# Minibinder variants against the C-type lectin domain of mouse macrophage mannose receptor 1

Target sequence: YKDYQYYFSKEKETMDNARAFCKKNFGDLATIKSESEKKFLWKYINKNGGQSPYFIGMLISMDKKFIWMDGSKVDFVAWATGEPNFANDDENCVTMYTNSGFWNDINCGYPNNFICQ

Starting binder sequence: STLRERIEEEFDDAEDNFLEAEAQPSQAQQKIAYLQHRIAGLQGSGSARAKKKIRNHRARIAQLRKQIPQFKKDAVVLKKELDVVRRRLAAL

The two are predicted to dock like this:
Amino acid sequence: YKDYQYYFSKEKETMDNARAFCKKNFGDLATIKSESEKKFLWKYINKNGGQSPYFIGMLISMDKKFIWMDGSKVDFVAWATGEPNFANDDENCVTMYTNSGFWNDINCGYPNNFICQ
Amino acid sequence: STLRERIEEEFDDAEDNFLEAEAQPSQAQQKIAYLQHRIAGLQGSGSARAKKKIRNHRARIAQLRKQIPQFKKDAVVLKKELDVVRRRLAAL
């Protein structure tokens, strides 16, 4: 069952393909603006999803700034402890862990599940 | 709100805090596995850029491995806090 506000993918895609799917069928990748929203998504996925992380609509610029794909101001973040680590310049995409709802930086070409809204 | 409702809210918050902390060791292991995968993909290159990326990934893995014991300790502390609230709720 799809949430009217959110779509949780059953397939894994690269960020570009995931975003293209979201833009074609919904709006864009999900923007998470509050702790309440993060907890809602976390608890929903934890009950129904697998163990794979989900791409969300945040990007990390080359100068390490956080950007929502929908242009929203970044007022809320939920990074896992020690993240983003910026280990290399090629981890510019963000996923949400299913078992905690915390966020992690990852390579955009590494296929993951994803959340549209 | 009633005393019961207030304690129920405290229980829900304590449970969320515990579950979030309990997940951190396995999240760290997942990140380690991902970084090991990235290293494997880079070892065929031999370039100076690839070697730098490998060093950076290995340093992150070492940091994550060092953090796991503290993540486990944090979860134990939060479990004790959750148990305190659970007992208060059961006493109502």

Every structure and binding outcome described here comes from computation, and none has been measured.

## Round 1: D to G at position 16, K to V at position 53

When these mutations enter the starting binder, predicted binding is weakened. D16, on helix 1, forms salt bridges with target K39 and K43, while K53, on helix 2, pairs with target D90 and rests on N88. Neither replacement carries a charge, which may explain the loss, but the variant cannot be placed reliably on the target.

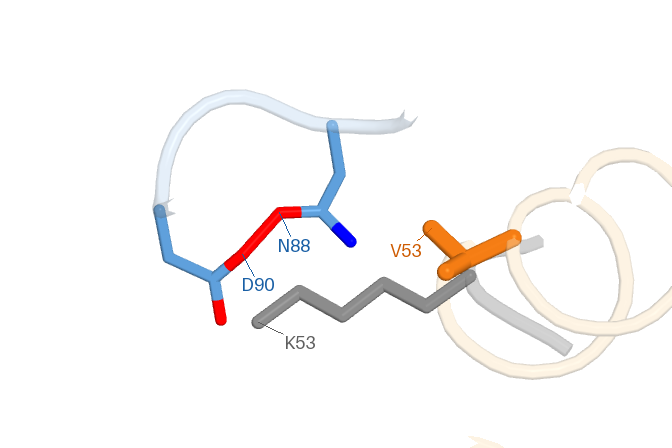
K to V at position 53, with the old side chain gray, the new one orange, and target N88 and D90 blue. Each close-up shows one of several predicted models, with close polar atoms joined by dashes; the text counts only contacts that most of the models share.

## Round 2: D to A at position 16

The binder is altered at position 16 alone, and its modelled grip loosens. The new pose is uncertain, but alanine cannot reproduce the salt bridges to target K39 and K43. Since alanine suits a helix well, the missing charge is the likelier cause.

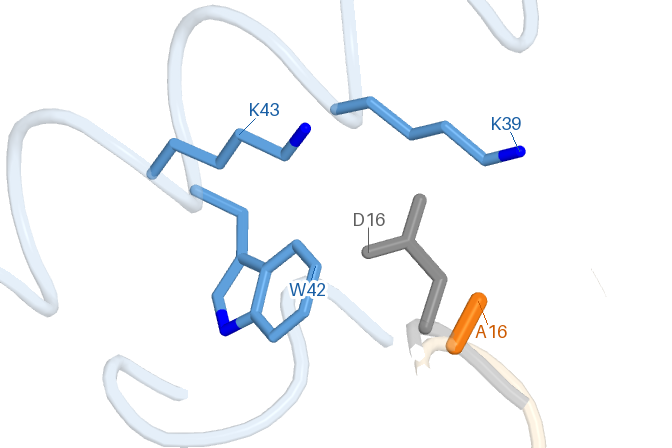
D to A at position 16, with target K39, W42 and K43.

## Round 3: N to Y at position 56

By the model's reckoning, the Y56 variant is a weaker binder than the parent sequence. N56, on helix 2, hydrogen-bonds to target N88 and the backbone of A87. A bulky ring probably fits this loop poorly, though no dependable structure confirms it.

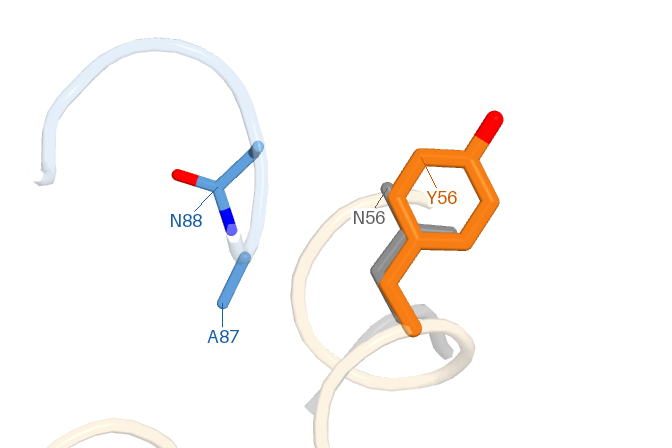
N to Y at position 56, with target A87 and N88.

## Round 4: A to S at position 23, R to T at position 60

With this pair introduced, computed binding weakens. A23 lies against target N99, and R60 reaches target G82 and N85 and pairs with E83. Threonine lacks that reach and charge, but the pose is unresolved and either mutation could be responsible.

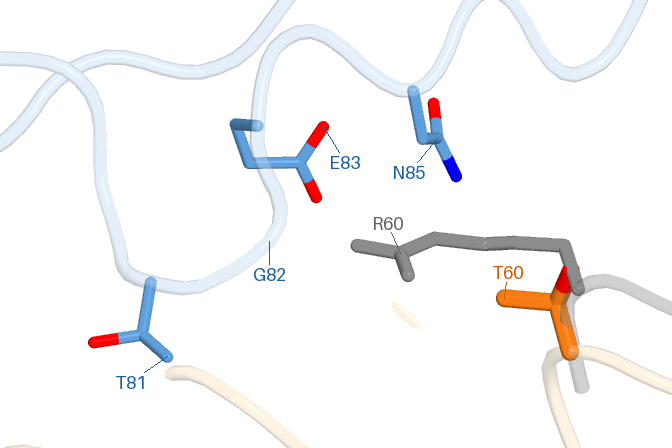
R to T at position 60, with target G82, E83 and N85.

## Round 5: Q to W at position 30, R to H at position 60

The binder takes both mutations, and its predicted grip tightens. Q30, on helix 1, only grazes the target, whereas W30 settles against target P53, Y97 and Y110, plausibly burying their nonpolar rings. H60 trades the arginine's salt bridge for hydrogen bonds to target E83 and N85. The two contributions cannot be separated, and this variant becomes the parent sequence.

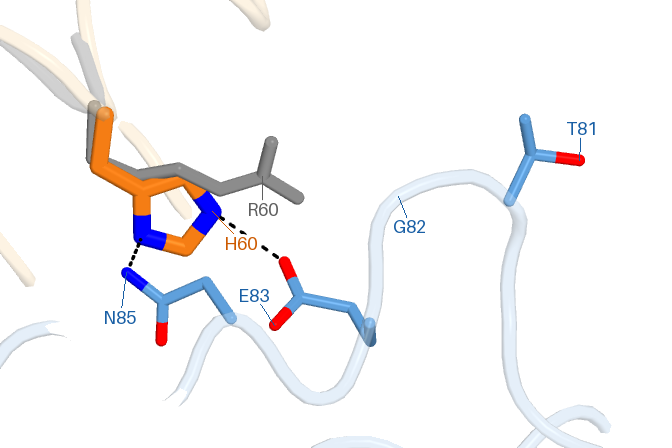
R to H at position 60, with target G82, E83 and N85.

## Round 6: A to E at position 23, Y to E at position 34

The model rates this variant a far weaker binder than the parent sequence. A23 sits against target N99 and S100. Y34, on helix 1, packs against target I106 and Y110 and hydrogen-bonds to E91 and the N107 backbone. No reliable pose emerges, but E34 would remove the ring and could repel target E91, while E23 may crowd the neighboring loop.

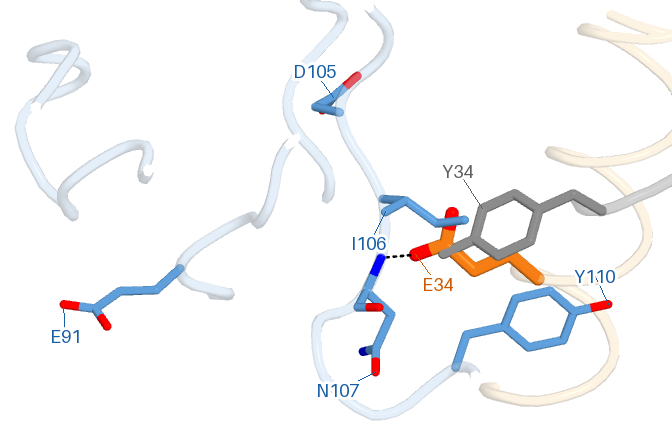
Y to E at position 34, with target E91, I106, N107 and Y110.

## Round 7: K to H at position 31

When H31 is introduced, predicted binding is greatly weakened. K31, on helix 1, forms salt bridges with target E83 and D105 and hydrogen-bonds to N104 and the D105 backbone. Histidine is shorter and mostly neutral, so it probably cannot satisfy this acidic site, although its placement is uncertain.

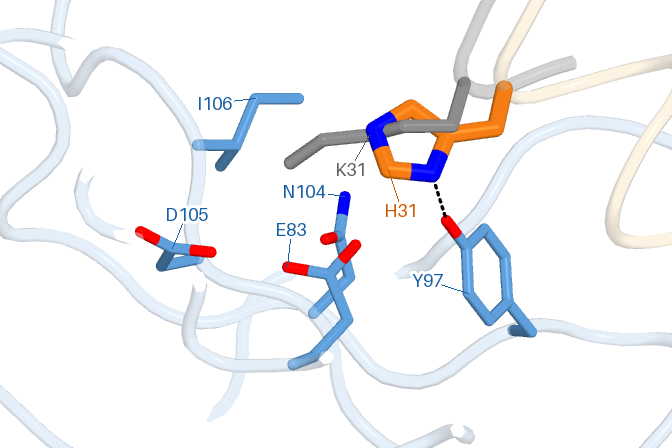
K to H at position 31, with target E83, N104 and D105.

## Round 8: E to M at position 20, A to G at position 23

Helix 1 is altered at both sites, and the computed grip is thereby tightened. E20 pairs with target K38 but also lies near the like charge of E35. M20 gives up both interactions and still leans on target W42, while G23 draws back from target N99 and S100. Relief of repulsion or of crowding may outweigh the losses, which include the salt bridge from D16 to target K39. Both mutations are carried forward.

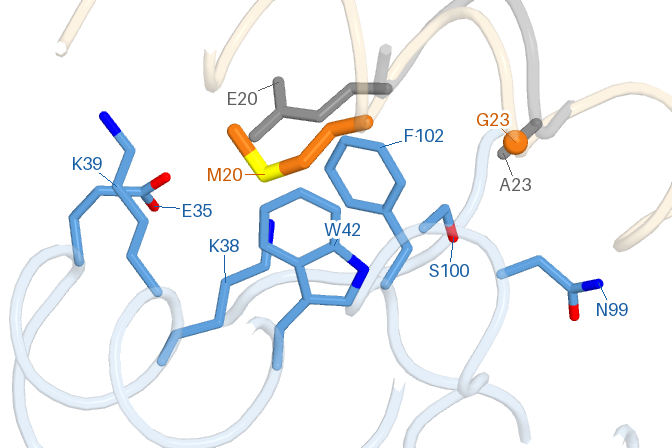
E to M at position 20 and A to G at position 23, with target E35, K38, W42, N99 and S100.

## Round 9: Q to D at position 27

By the model's reckoning, the D27 variant binds more strongly than the parent sequence. Q27, on helix 1, touches target Y97 and N99 and hydrogen-bonds to S100. D27 keeps the packing and bonds to both side chain and backbone of target N99 and S100. A short carboxylate seems well matched to this loop's hydrogen-bond donors, and it joins the parent sequence.

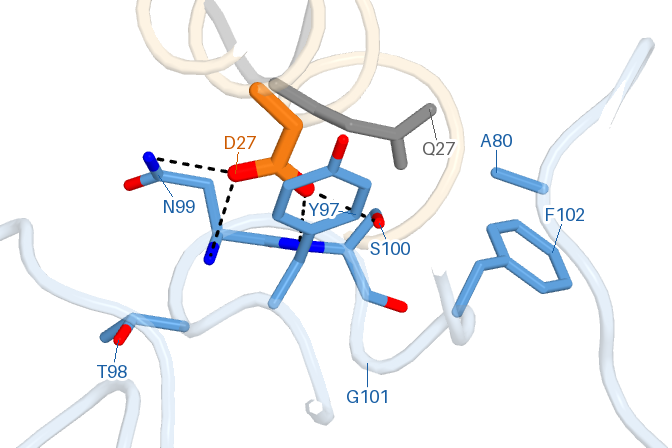
Q to D at position 27, with target Y97, N99 and S100.

## Round 10: D to E at position 16, Y to A at position 34

When these mutations are made, modelled binding is weakened. E16 keeps the salt bridge to target K43 and adds one to K39. A34 retains contact only with target Y110, and K31 loses its salt bridge to target D105. The missing tyrosine looks the likelier cause.

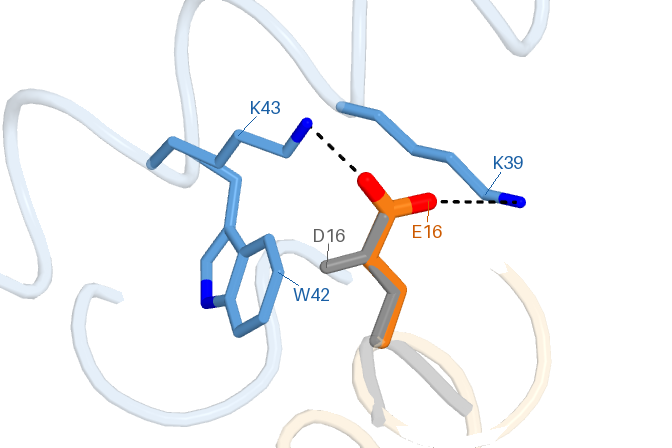
D to E at position 16, with target K39, W42 and K43.

## Round 11: N to Q at position 17, S to D at position 26

The binder receives this pair, and its expected grip stays about as it was. Either amide at position 17 merely brushes target K39. S26 rests on target N99, which D26 hardly reaches. Both positions appear peripheral, and the parent sequence is retained.

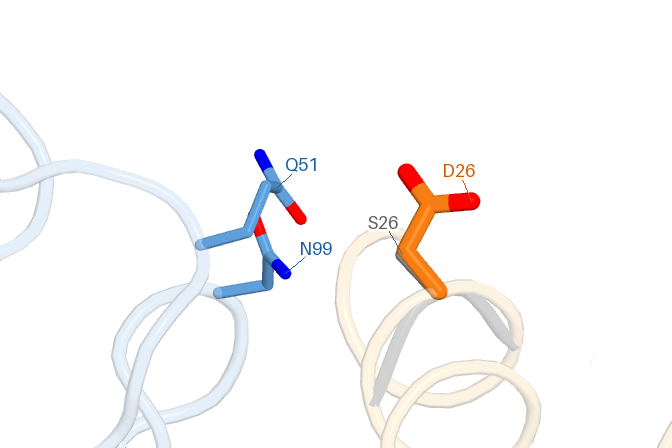
S to D at position 26, with target Q51 and N99.

## Round 12: Q to G at position 24, R to M at position 38

In the model, this variant is a weaker binder than the parent sequence. G24 loses the glutamine's packing against target F102. M38 still lies on target N107 but cannot form the arginine's salt bridge to D90. Either loss may matter, as may the flexibility glycine adds to helix 1.

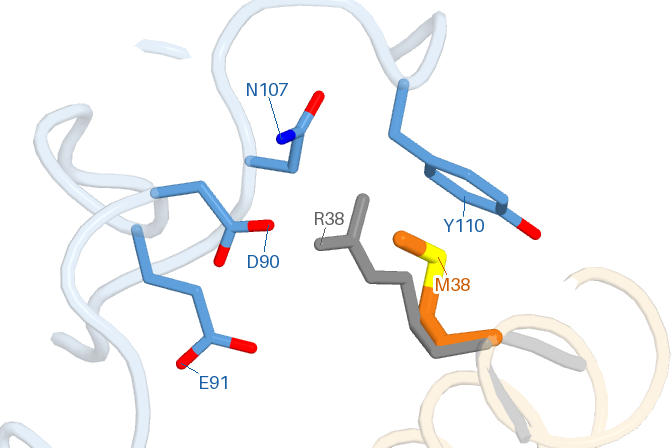
R to M at position 38, with target D90, E91 and N107.

## Round 13: K to Q at position 31, Y to T at position 34

Once both mutations are introduced, predicted binding falls sharply. Q31 forfeits the lysine's salt bridges, which in this parent sequence go to target E91 and D105. T34 makes no lasting contact, and W30 and H37 both slip off target Y110. The damage appears to spread along helix 1.

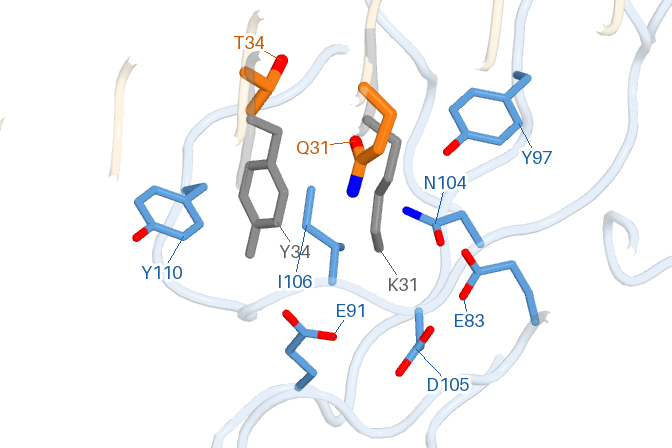
K to Q at position 31 and Y to T at position 34, with target E91, N104, D105 and Y110.

## Round 14: Y to N at position 34, H to Y at position 60

The binder is altered on both helices, and its computed grip is greatly loosened. Y60 keeps a hydrogen bond to target E83 and adds one to N104. N34, however, touches only target Y110, and K31 again loses its salt bridge to target D105. The added contacts at position 60 apparently do not make up for those lost around position 34.

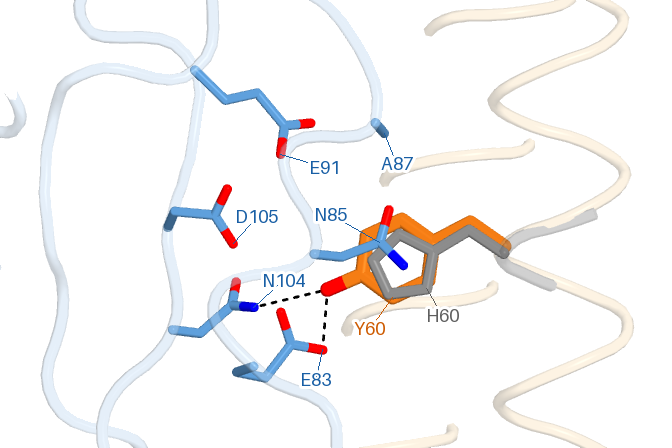
H to Y at position 60, with target E83, N85, A87 and N104.

## Round 15: D to E at position 16, D to L at position 27

The model judges this variant far weaker than the parent sequence. E16 again pairs with target K39 and K43. L27 stays against target Y97, but its nonpolar side chain cannot hydrogen-bond to N99 or S100. Together with round 9, this points to position 27 as the probable source of the loss.

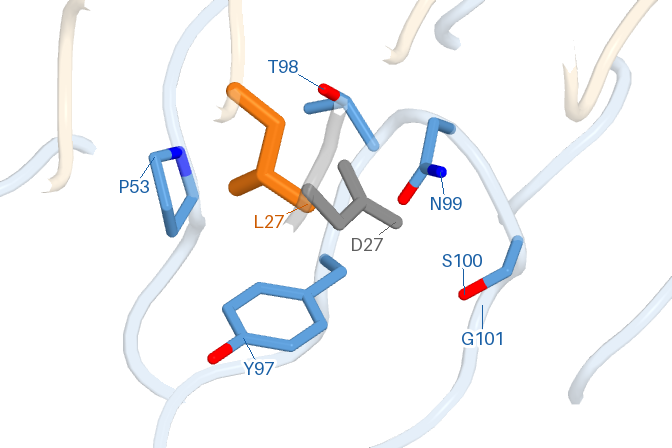
D to L at position 27, with target Y97, N99 and S100.

## Round 16: G to T at position 23, H to N at position 57

When this pair enters the parent sequence, predicted binding is much weakened. T23 packs against target N99 and bonds to its backbone, while D27 loses those same contacts, suggesting competition for the loop. N57, on helix 2, keeps a hydrogen bond to target N88 but lacks the histidine's packing. Both changes may contribute.

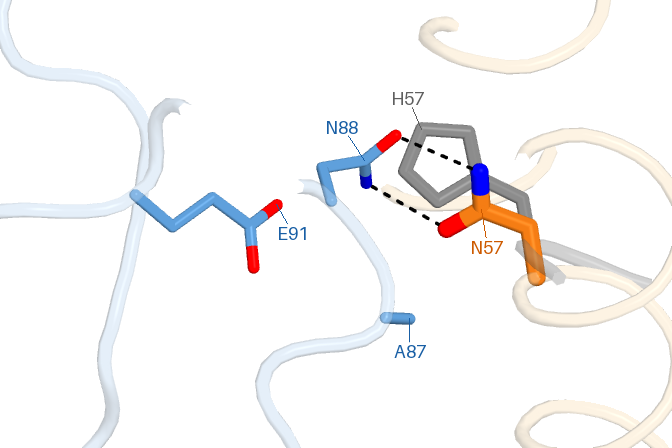
H to N at position 57, with target A87, N88 and E91.

## Round 17: Q to S at position 24, H to F at position 37

Helix 1 takes both mutations, and the modelled grip is essentially unchanged. S24 largely lets go of target F102, which M20 now contacts, perhaps in compensation. F37 lies on target Y110 as the histidine does, so either ring seems acceptable. Neither mutation is kept.

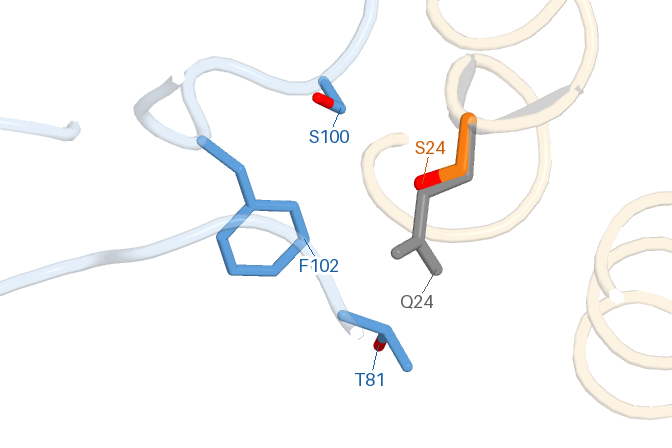
Q to S at position 24, with target T81, S100 and F102.

## Round 18: Y to I at position 34, Q to D at position 67

By the model's estimate, this variant binds far more weakly than the parent sequence. I34 touches target Y110 but loses the tyrosine's contacts with E91, I106 and N107, so hydrophobicity alone seems insufficient. Position 67, on helix 2, only skims target T81 before and after, although an effect of its new charge cannot be excluded.

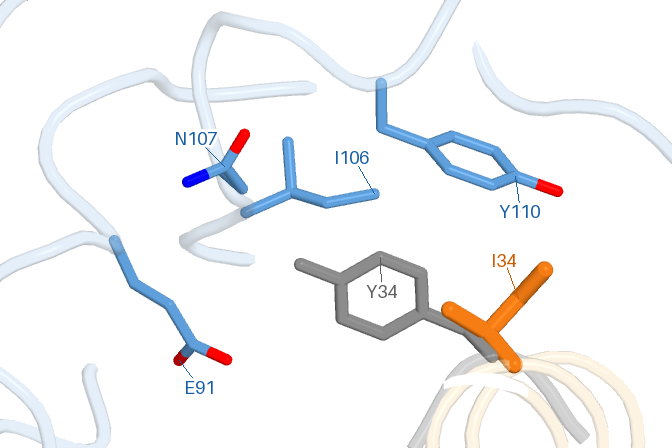
Y to I at position 34, with target E91, I106, N107 and Y110.

## The final design and the target's preferences

The best design is the round 9 variant, which differs from the start by M20, G23, D27, W30 and H60. It is predicted to bind far better than the starting binder, and its interface is modelled with confidence.

Final sequence: STLRERIEEEFDDAEDNFLMAEGQPSDAQWKIAYLQHRIAGLQGSGSARAKKKIRNHRAHIAQLRKQIPQFKKDAVVLKKELDVVRRRLAAL

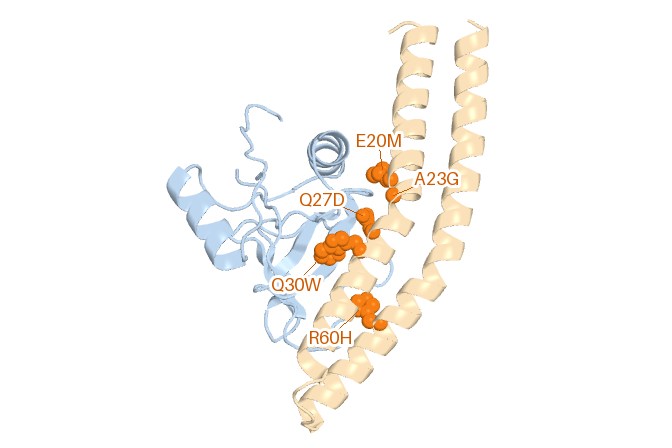
The final complex, with the target pale blue, the binder pale orange and the side chains that differ from the start as orange spheres.

The predictions favor an interface centered on binder positions 27, 30, 31 and 34 of helix 1. Single mutations support aspartate at 27, for the target's N99 and S100 loop, and lysine at 31, for the acidic site around target D105. Paired mutations support tryptophan at 30, against target P53, I106 and Y110, and tyrosine at 34, which combines ring packing with hydrogen bonds. Every variant lacking that tyrosine fares worse, though each carries a second mutation.

Around this center, the models prefer an acid at position 16, facing target K43, and asparagine at 56, beside target A87 and N88. With less certainty, they favor methionine at 20, glycine at 23, positive charges at 38 and 53 for target D90, and histidines at 57 and 60. Positions 17, 24, 26 and 37 appear to tolerate modest changes.

The predictions argue against removing the charge at 16 or 31 and against a bulky ring at 56. They also suggest avoiding a nonpolar residue at 27, larger side chains at 23, and nonaromatic replacements for Y34.